# Side chains at the interface of an antibody and a putative gamma-glutamylcyclotransferase

The surface covered by this antibody Fv consisted mostly of beta strands and their adjoining loops, mixing exposed backbone, hydrophobic side chains and charged groups. It belonged to a putative gamma-glutamylcyclotransferase from Mangrovibacter.

Target sequence: MAYLFVYGSLCPGEKNAGLLAQMEGLWEPACVTGHLVNAGWRTLGGYPALIPDSQGELVDGYLFSSSKLDENWAMLDDFEGADYLRVTAEVTTQQGQKICAFVYILKA

Starting antibody: VH: QVQLQQSGPELVRPGVSVKISCKGSGYTSTDYQIHWVKQSHAKSLEWIGVFQHLVDLTNYNQKFKGRATMTVDKSSSTAYMELARLTSEDSAIYYCARIDFDRGSRSYVEYWGQGTSVTVSS VL: DIVLTQSPASLAVSLGQRATISCRASESDPNVPENVVNWFQQKPGQPPKLLISATSKLESGVPARFIGSGSGTDFSLNIHPVEEDDTAMYFCQQRVNAPSTFGGGTKLEIK

Predicted starting complex, target first:
Amino acid sequence: MAYLFVYGSLCPGEKNAGLLAQMEGLWEPACVTGHLVNAGWRTLGGYPALIPDSQGELVDGYLFSSSKLDENWAMLDDFEGADYLRVTAEVTTQQGQKICAFVYILKA
Amino acid sequence: QVQLQQSGPELVRPGVSVKISCKGSGYTSTDYQIHWVKQSHAKSLEWIGVFQHLVDLTNYNQKFKGRATMTVDKSSSTAYMELARLTSEDSAIYYCARIDFDRGSRSYVEYWGQGTSVTVSS
Amino acid sequence: DIVLTQSPASLAVSLGQRATISCRASESDPNVPENVVNWFQQKPGQPPKLLISATSKLESGVPARFIGSGSGTDFSLNIHPVEEDDTAMYFCQQRVNAPSTFGGGTKLEIK
């Protein structure tokens, strides 16, 4: 069982939700502390990018849980591209569970 | 308050299927889950699975996969759980439970149906 | 699957005394720095009722004499003072991993 926090185009109902949908995992509203910035210089209209910071504000998103994530990290890493790095962060689910989940952040 | 109303008791023979309904009120949330839980005569509780409205996806406990089928009729706000190839070990009370998420307030509410008794007898 | 073991299976407590019910999880997940459990009360002929979520969060309308605590793999529900209306089955639950699992239950009776 692996965990991914999403806050942009991979979210349910967003442009690229289909990439996670094929893994048939569990979704729950969740948050992480940090800053959400617009990386618009990388694409027209921009993509949100998370900067984790334990003293930052609450950034809303979703926790995705699936046993199929481990076999799909290479595909997800390719999708996010060279400008993003996969790191771990402590995520708090809306039901109060704290989870150490992967999240894609913008490289410095 | 919001209530989940389940269908009435079922008395069935081994080998058939049963389909239990769970009708809800309070229809505004689009981020909700419907869970189904079995309570045997030993009072043990077993999770059957979850329907996730947000992604229109159902996940099953492996123990029930292939026998349980969970569906939702959105027009009537009614969830269904069908259990096939019943045996005496399936005699139990079956509950639906609904979790409604409110992302704006970062909160949730949980509702339980009254339960549906299923008795499998030869 | 995470197995939850409740103890005792049955408990008889005098009115006004303390009832303590324990719940132990079979494992912890390295990705779950702090496990949480929920506590349910079930009276005869009724569905389970959520009393406590996230180990210690008291649900609306639940008396403050119900106290949940614990960390790691060890959790407890304390009821003090015990009242006649507390005669019920009590279950712990985890929702960390699918399948969600419940403890075997504890029957509380008032002497």

Antibody residues are marked HC (heavy chain) or LC (light chain) and numbered sequentially along each chain. All structures and changes in binding came from computation, not experiment. Each mutant was built on and compared with the current lead, initially the starting antibody.

## CDR-H2 and CDR-L1

The first replacement was HC Leu54 to Thr, in CDR-H2, where the leucine rested against target Pro12 and Tyr62. It was computed to be unfavorable and was dropped. Threonine reached the same residues, but being smaller and more polar, it probably covered their rings less well.

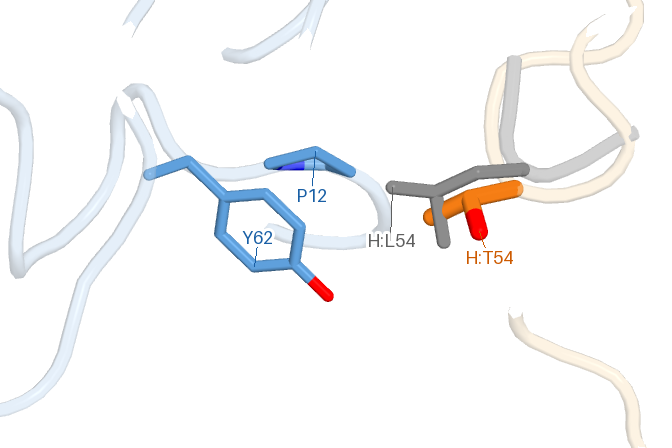
HC Leu54 to Thr, with the old side chain in gray, the new one in orange, and target Pro12 and Tyr62 in blue. Throughout, dashed lines are the polar contacts of just the one model drawn; the description keeps to bonds found in a majority of the models.

LC Pro33 to Leu altered a CDR-L1 residue lying against target Lys98 and Ile99. This mutant was expected to be a stronger binder and became the current lead. Leucine also reached target Glu90 and Cys100, and both it and LC Glu34 formed main-chain hydrogen bonds with the backbone of target Lys98. Proline has a constrained backbone and no amide hydrogen, so its removal may have let the loop pair with the target strand.

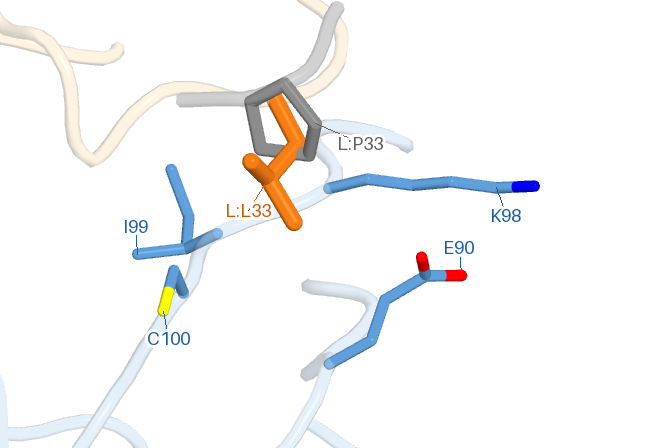
LC Pro33 to Leu, with target Glu90, Lys98, Ile99 and Cys100.

HC Gln52 to Glu changed a CDR-H2 residue that touched target Leu26 and hydrogen bonded to the backbone of Gly25 and Trp27. The replacement was expected to hurt greatly and was discarded. Glutamate kept the bond to target Trp27 but not to Gly25, and HC Asn59 lost its bond to target Glu24. A carboxylate cannot donate hydrogen bonds as an amide does, and its charge probably suited this acidic stretch poorly.

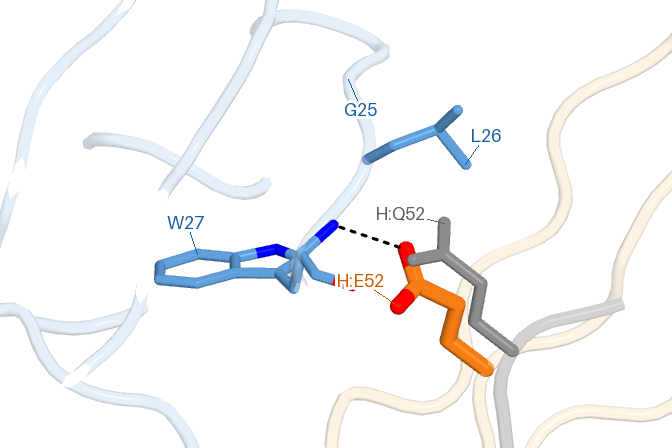
HC Gln52 to Glu, with target Gly25, Leu26 and Trp27.

LC Glu34 to Asp shortened a residue that met target Lys98 through backbone pairing, packing and a salt bridge. The mutant was expected to be a weaker binder, so glutamate stayed. Aspartate preserved the pairing and packing but lost the salt bridge, suggesting that its shorter reach was a disadvantage.

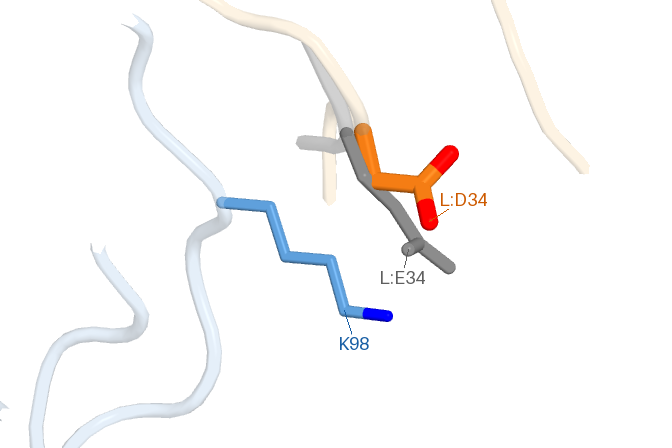
LC Glu34 to Asp, beside target Lys98.

## CDR-L3 and the first loop of each chain

In CDR-L3, LC Arg95 to Tyr replaced a hydrogen-bonding partner of target Gln95. It was computed to be strongly unfavorable and was not kept. Tyrosine bonded to the backbone of target Gln95 and lay against Gln95 and Gln97. These contacts did not explain the large penalty, though a rigid, neutral ring may have fitted this polar site less well than flexible arginine.

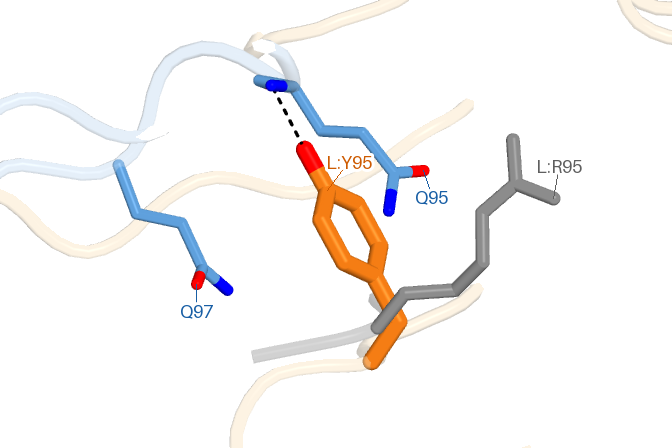
LC Arg95 to Tyr, with target Gln95 and Gln97.

HC Asp31 to Trp enlarged a CDR-H1 residue that only grazed target Pro29 and Tyr62. Predicted binding was about the same, and the current lead stood. The indole settled against target Trp27 and Pro29, but the added contact apparently brought no net benefit.

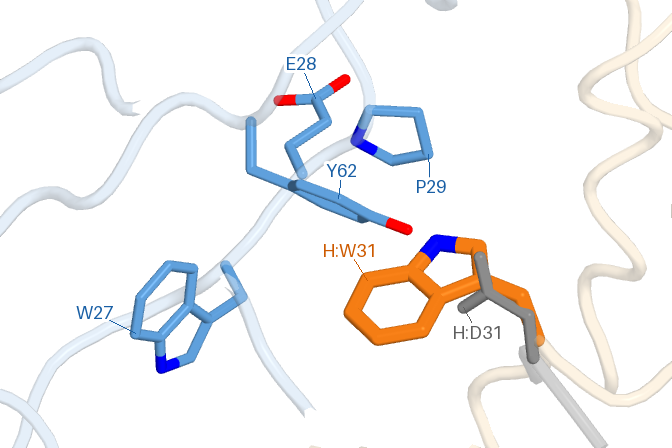
HC Asp31 to Trp, with target Trp27, Glu28, Pro29 and Tyr62.

LC Asn31 to Pro changed a CDR-L1 residue that contacted target Tyr3 and paired with the backbone of Cys100. This mutant was expected to be a much weaker binder and was rejected. Its position could not be modelled reliably, leaving the new contacts unknown. Proline may have disrupted the pairing by removing the amide hydrogen or bending the loop.

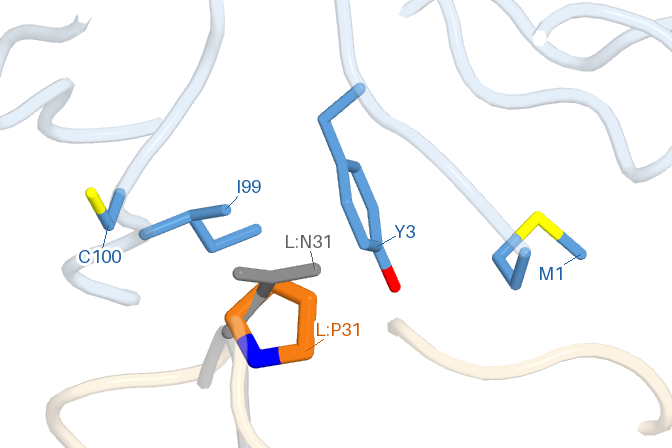
LC Asn31 to Pro, with target Met1, Tyr3, Ile99 and Cys100.

LC Pro99 to Ile involved a CDR-L3 position with no consistent target contact. The replacement was expected to help and was carried forward. Isoleucine made no lasting contact in this mutant either, but LC Asn35 and the backbone of LC Arg95 gained hydrogen bonds to target Gln97, while LC Val36 and LC Val96 lost their packing against it. The benefit was probably indirect, through a change in loop shape.

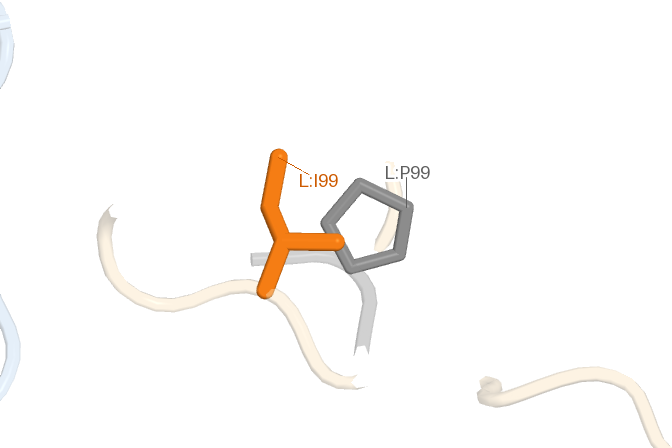
LC Pro99 to Ile, with no target residue near enough to be shown.

## Around target Gln94 to Gln97, and CDR-H3

One mutant combined LC Ala54 to Phe, in CDR-L2, with LC Val96 to His, in CDR-L3. The old residues only brushed target Gln95 and Gln97, respectively. The pair was computed to be roughly neutral, and neither was retained. Phenylalanine covered target Gln94, Gln95 and Gly96, and histidine hydrogen bonded to target Tyr3 and Gln97. Contacts lost by HC Gln52 and LC Arg95 may have offset these gains, but the two replacements could not be judged separately.

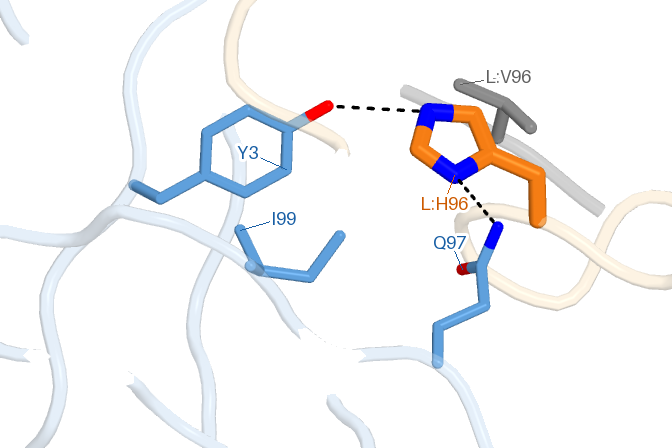
LC Val96 to His, with target Tyr3, Gln97 and Ile99.

Another mutant paired HC Thr58 to Ala, in CDR-H2, with HC Ser107 to Thr, in CDR-H3. The old threonine had no stable target contact, while the serine bonded through its backbone to target Gln94. Together they were computed to be favorable, and both entered the current lead. Contacts at the two positions were unchanged. Elsewhere, HC Leu57 gained contact with target Glu24, HC Asn59 with target Leu26, and LC Asn31 with the backbone of target Met1. The loops may have resettled, though neither replacement could be credited alone. The bond from HC Gln52 to target Gly25 and the LC Glu34 salt bridge both disappeared, so neither seemed essential.

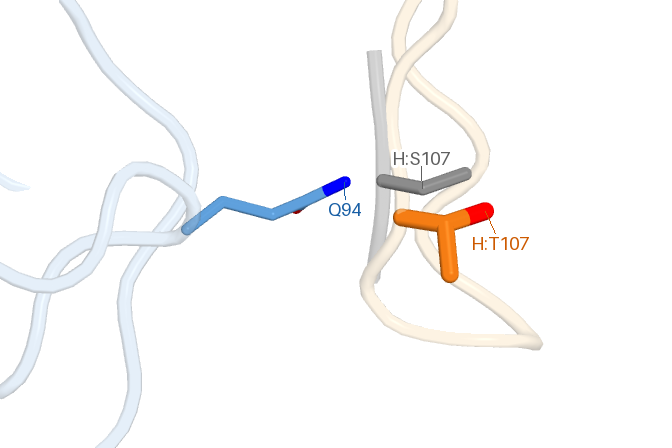
HC Ser107 to Thr, beside target Gln94.

HC Glu110 to Asp shortened a CDR-H3 residue that did not consistently reach the target. It was expected to hurt and was set aside. Aspartate also stayed clear of the target, yet hydrogen bonds from HC Arg103 to target Tyr62 and from HC Thr107 to target Gln94 were lost, although HC Arg103 gained a salt bridge with target Asp60. Glutamate may have supported the conformation of the loop.

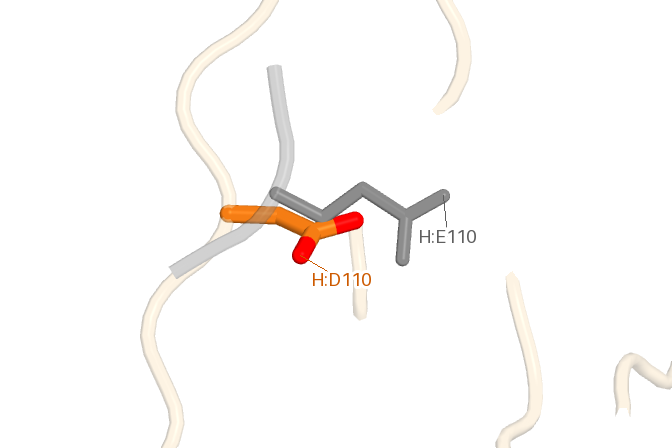
HC Glu110 to Asp, with no target residue near enough to be shown.

## Around target Trp27, and CDR-H3

LC Asn97 to Gly removed a CDR-L3 side chain. In the current lead, this residue lay against target Leu26 and hydrogen bonded with its backbone, as well as with target Glu28 and Ser65. Binding was expected to change little, and asparagine remained. Glycine only skimmed those residues, but new contacts elsewhere, including a salt bridge from HC Lys65 to target Glu24, may have compensated.

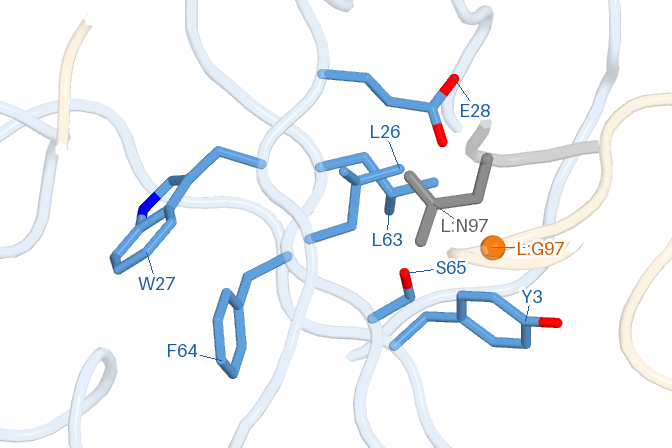
LC Asn97 to Gly, with target residues including Leu26, Glu28 and Ser65.

HC Gln33 to His altered a CDR-H1 residue that by then had only marginal contact with target Trp27. It was computed to be about neutral and was not adopted. Histidine bonded to the backbone of target Trp27, a gain perhaps cancelled by hydrogen bonds lost at LC Asn31 and LC Asn97.

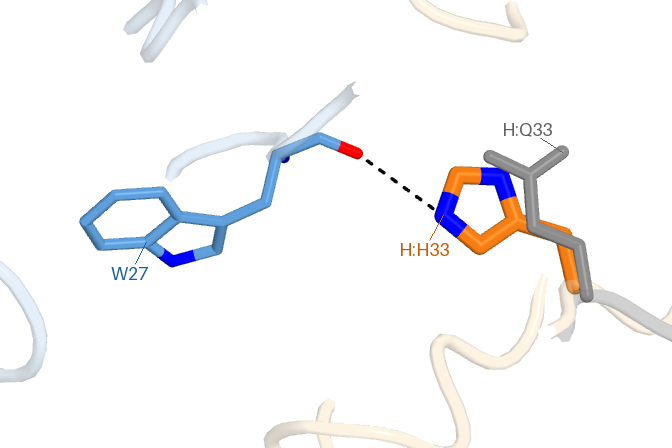
HC Gln33 to His, beside target Trp27.

HC Gly104 to Ser added a small side chain at a CDR-H3 position lacking any persistent target contact. It was expected neither to help nor to hurt, and glycine was kept. Serine found no partner on the target, which probably explained the indifference.

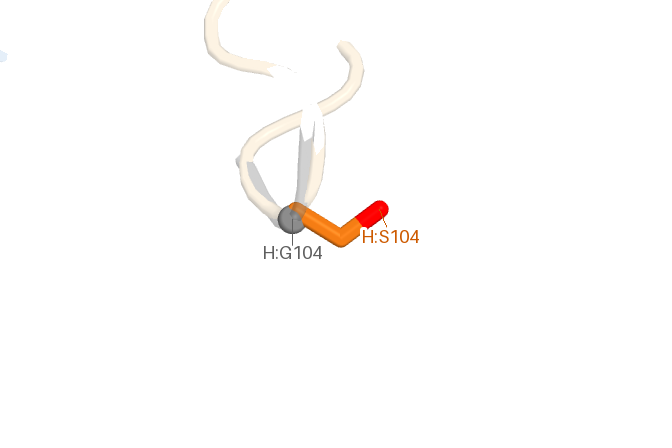
HC Gly104 to Ser, with no target residue near enough to be shown.

HC Thr107 to Tyr revisited the residue whose backbone bonded to target Gln94. The mutant was expected to bind about as well as the current lead, which was retained. Tyrosine made the same bond as serine and threonine had, suggesting that this contact depended little on the side chain.

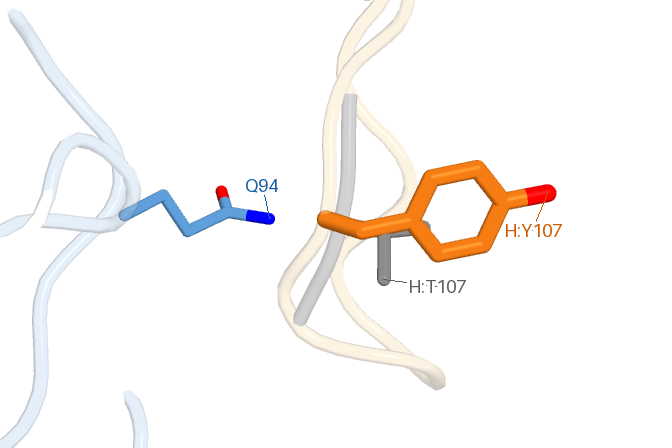
HC Thr107 to Tyr, beside target Gln94.

## The whole interface

The best design carried LC Pro33 to Leu, LC Pro99 to Ile, HC Thr58 to Ala and HC Ser107 to Thr. It was expected to be a much stronger binder than the starting antibody. Its interface was modelled with confidence, and LC Ile99 now touched target Leu26.

Final antibody: VH: QVQLQQSGPELVRPGVSVKISCKGSGYTSTDYQIHWVKQSHAKSLEWIGVFQHLVDLANYNQKFKGRATMTVDKSSSTAYMELARLTSEDSAIYYCARIDFDRGSRTYVEYWGQGTSVTVSS VL: DIVLTQSPASLAVSLGQRATISCRASESDPNVLENVVNWFQQKPGQPPKLLISATSKLESGVPARFIGSGSGTDFSLNIHPVEEDDTAMYFCQQRVNAISTFGGGTKLEIK

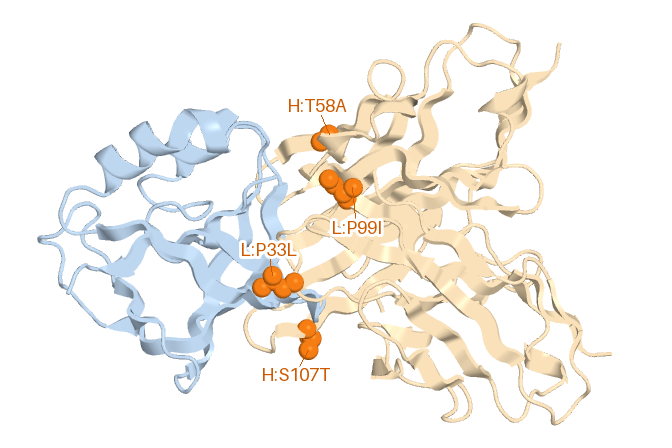
The final complex, with the target in pale blue, the antibody in pale orange, and side chains that differ from the start as orange spheres.

The predictions favored a CDR-L1 able to pair with the target backbone from Lys98 to Cys100, with Asn at LC 31, Leu at LC 33 and Glu rather than Asp at LC 34. In CDR-L3 they favored Arg at LC 95, beside the target glutamines, and Ile at LC 99. On the heavy chain they preferred a neutral amide at HC 52, hydrophobic Leu at HC 54 against target Pro12 and Tyr62, Glu at HC 110, and Ala at HC 58 together with Thr at HC 107. HC Arg103 and HC Arg106 engaged target Tyr62 and Asp60, respectively, but were never varied.

The predictions argued against proline at LC 31, 33 or 99, a negative charge at HC 52, tyrosine at LC 95, and shorter side chains at HC 54, HC 110 or LC 34. Larger aromatic residues at lightly engaged positions added contacts without improving computed binding, whereas the gains appeared to come from how the loops lay against the target.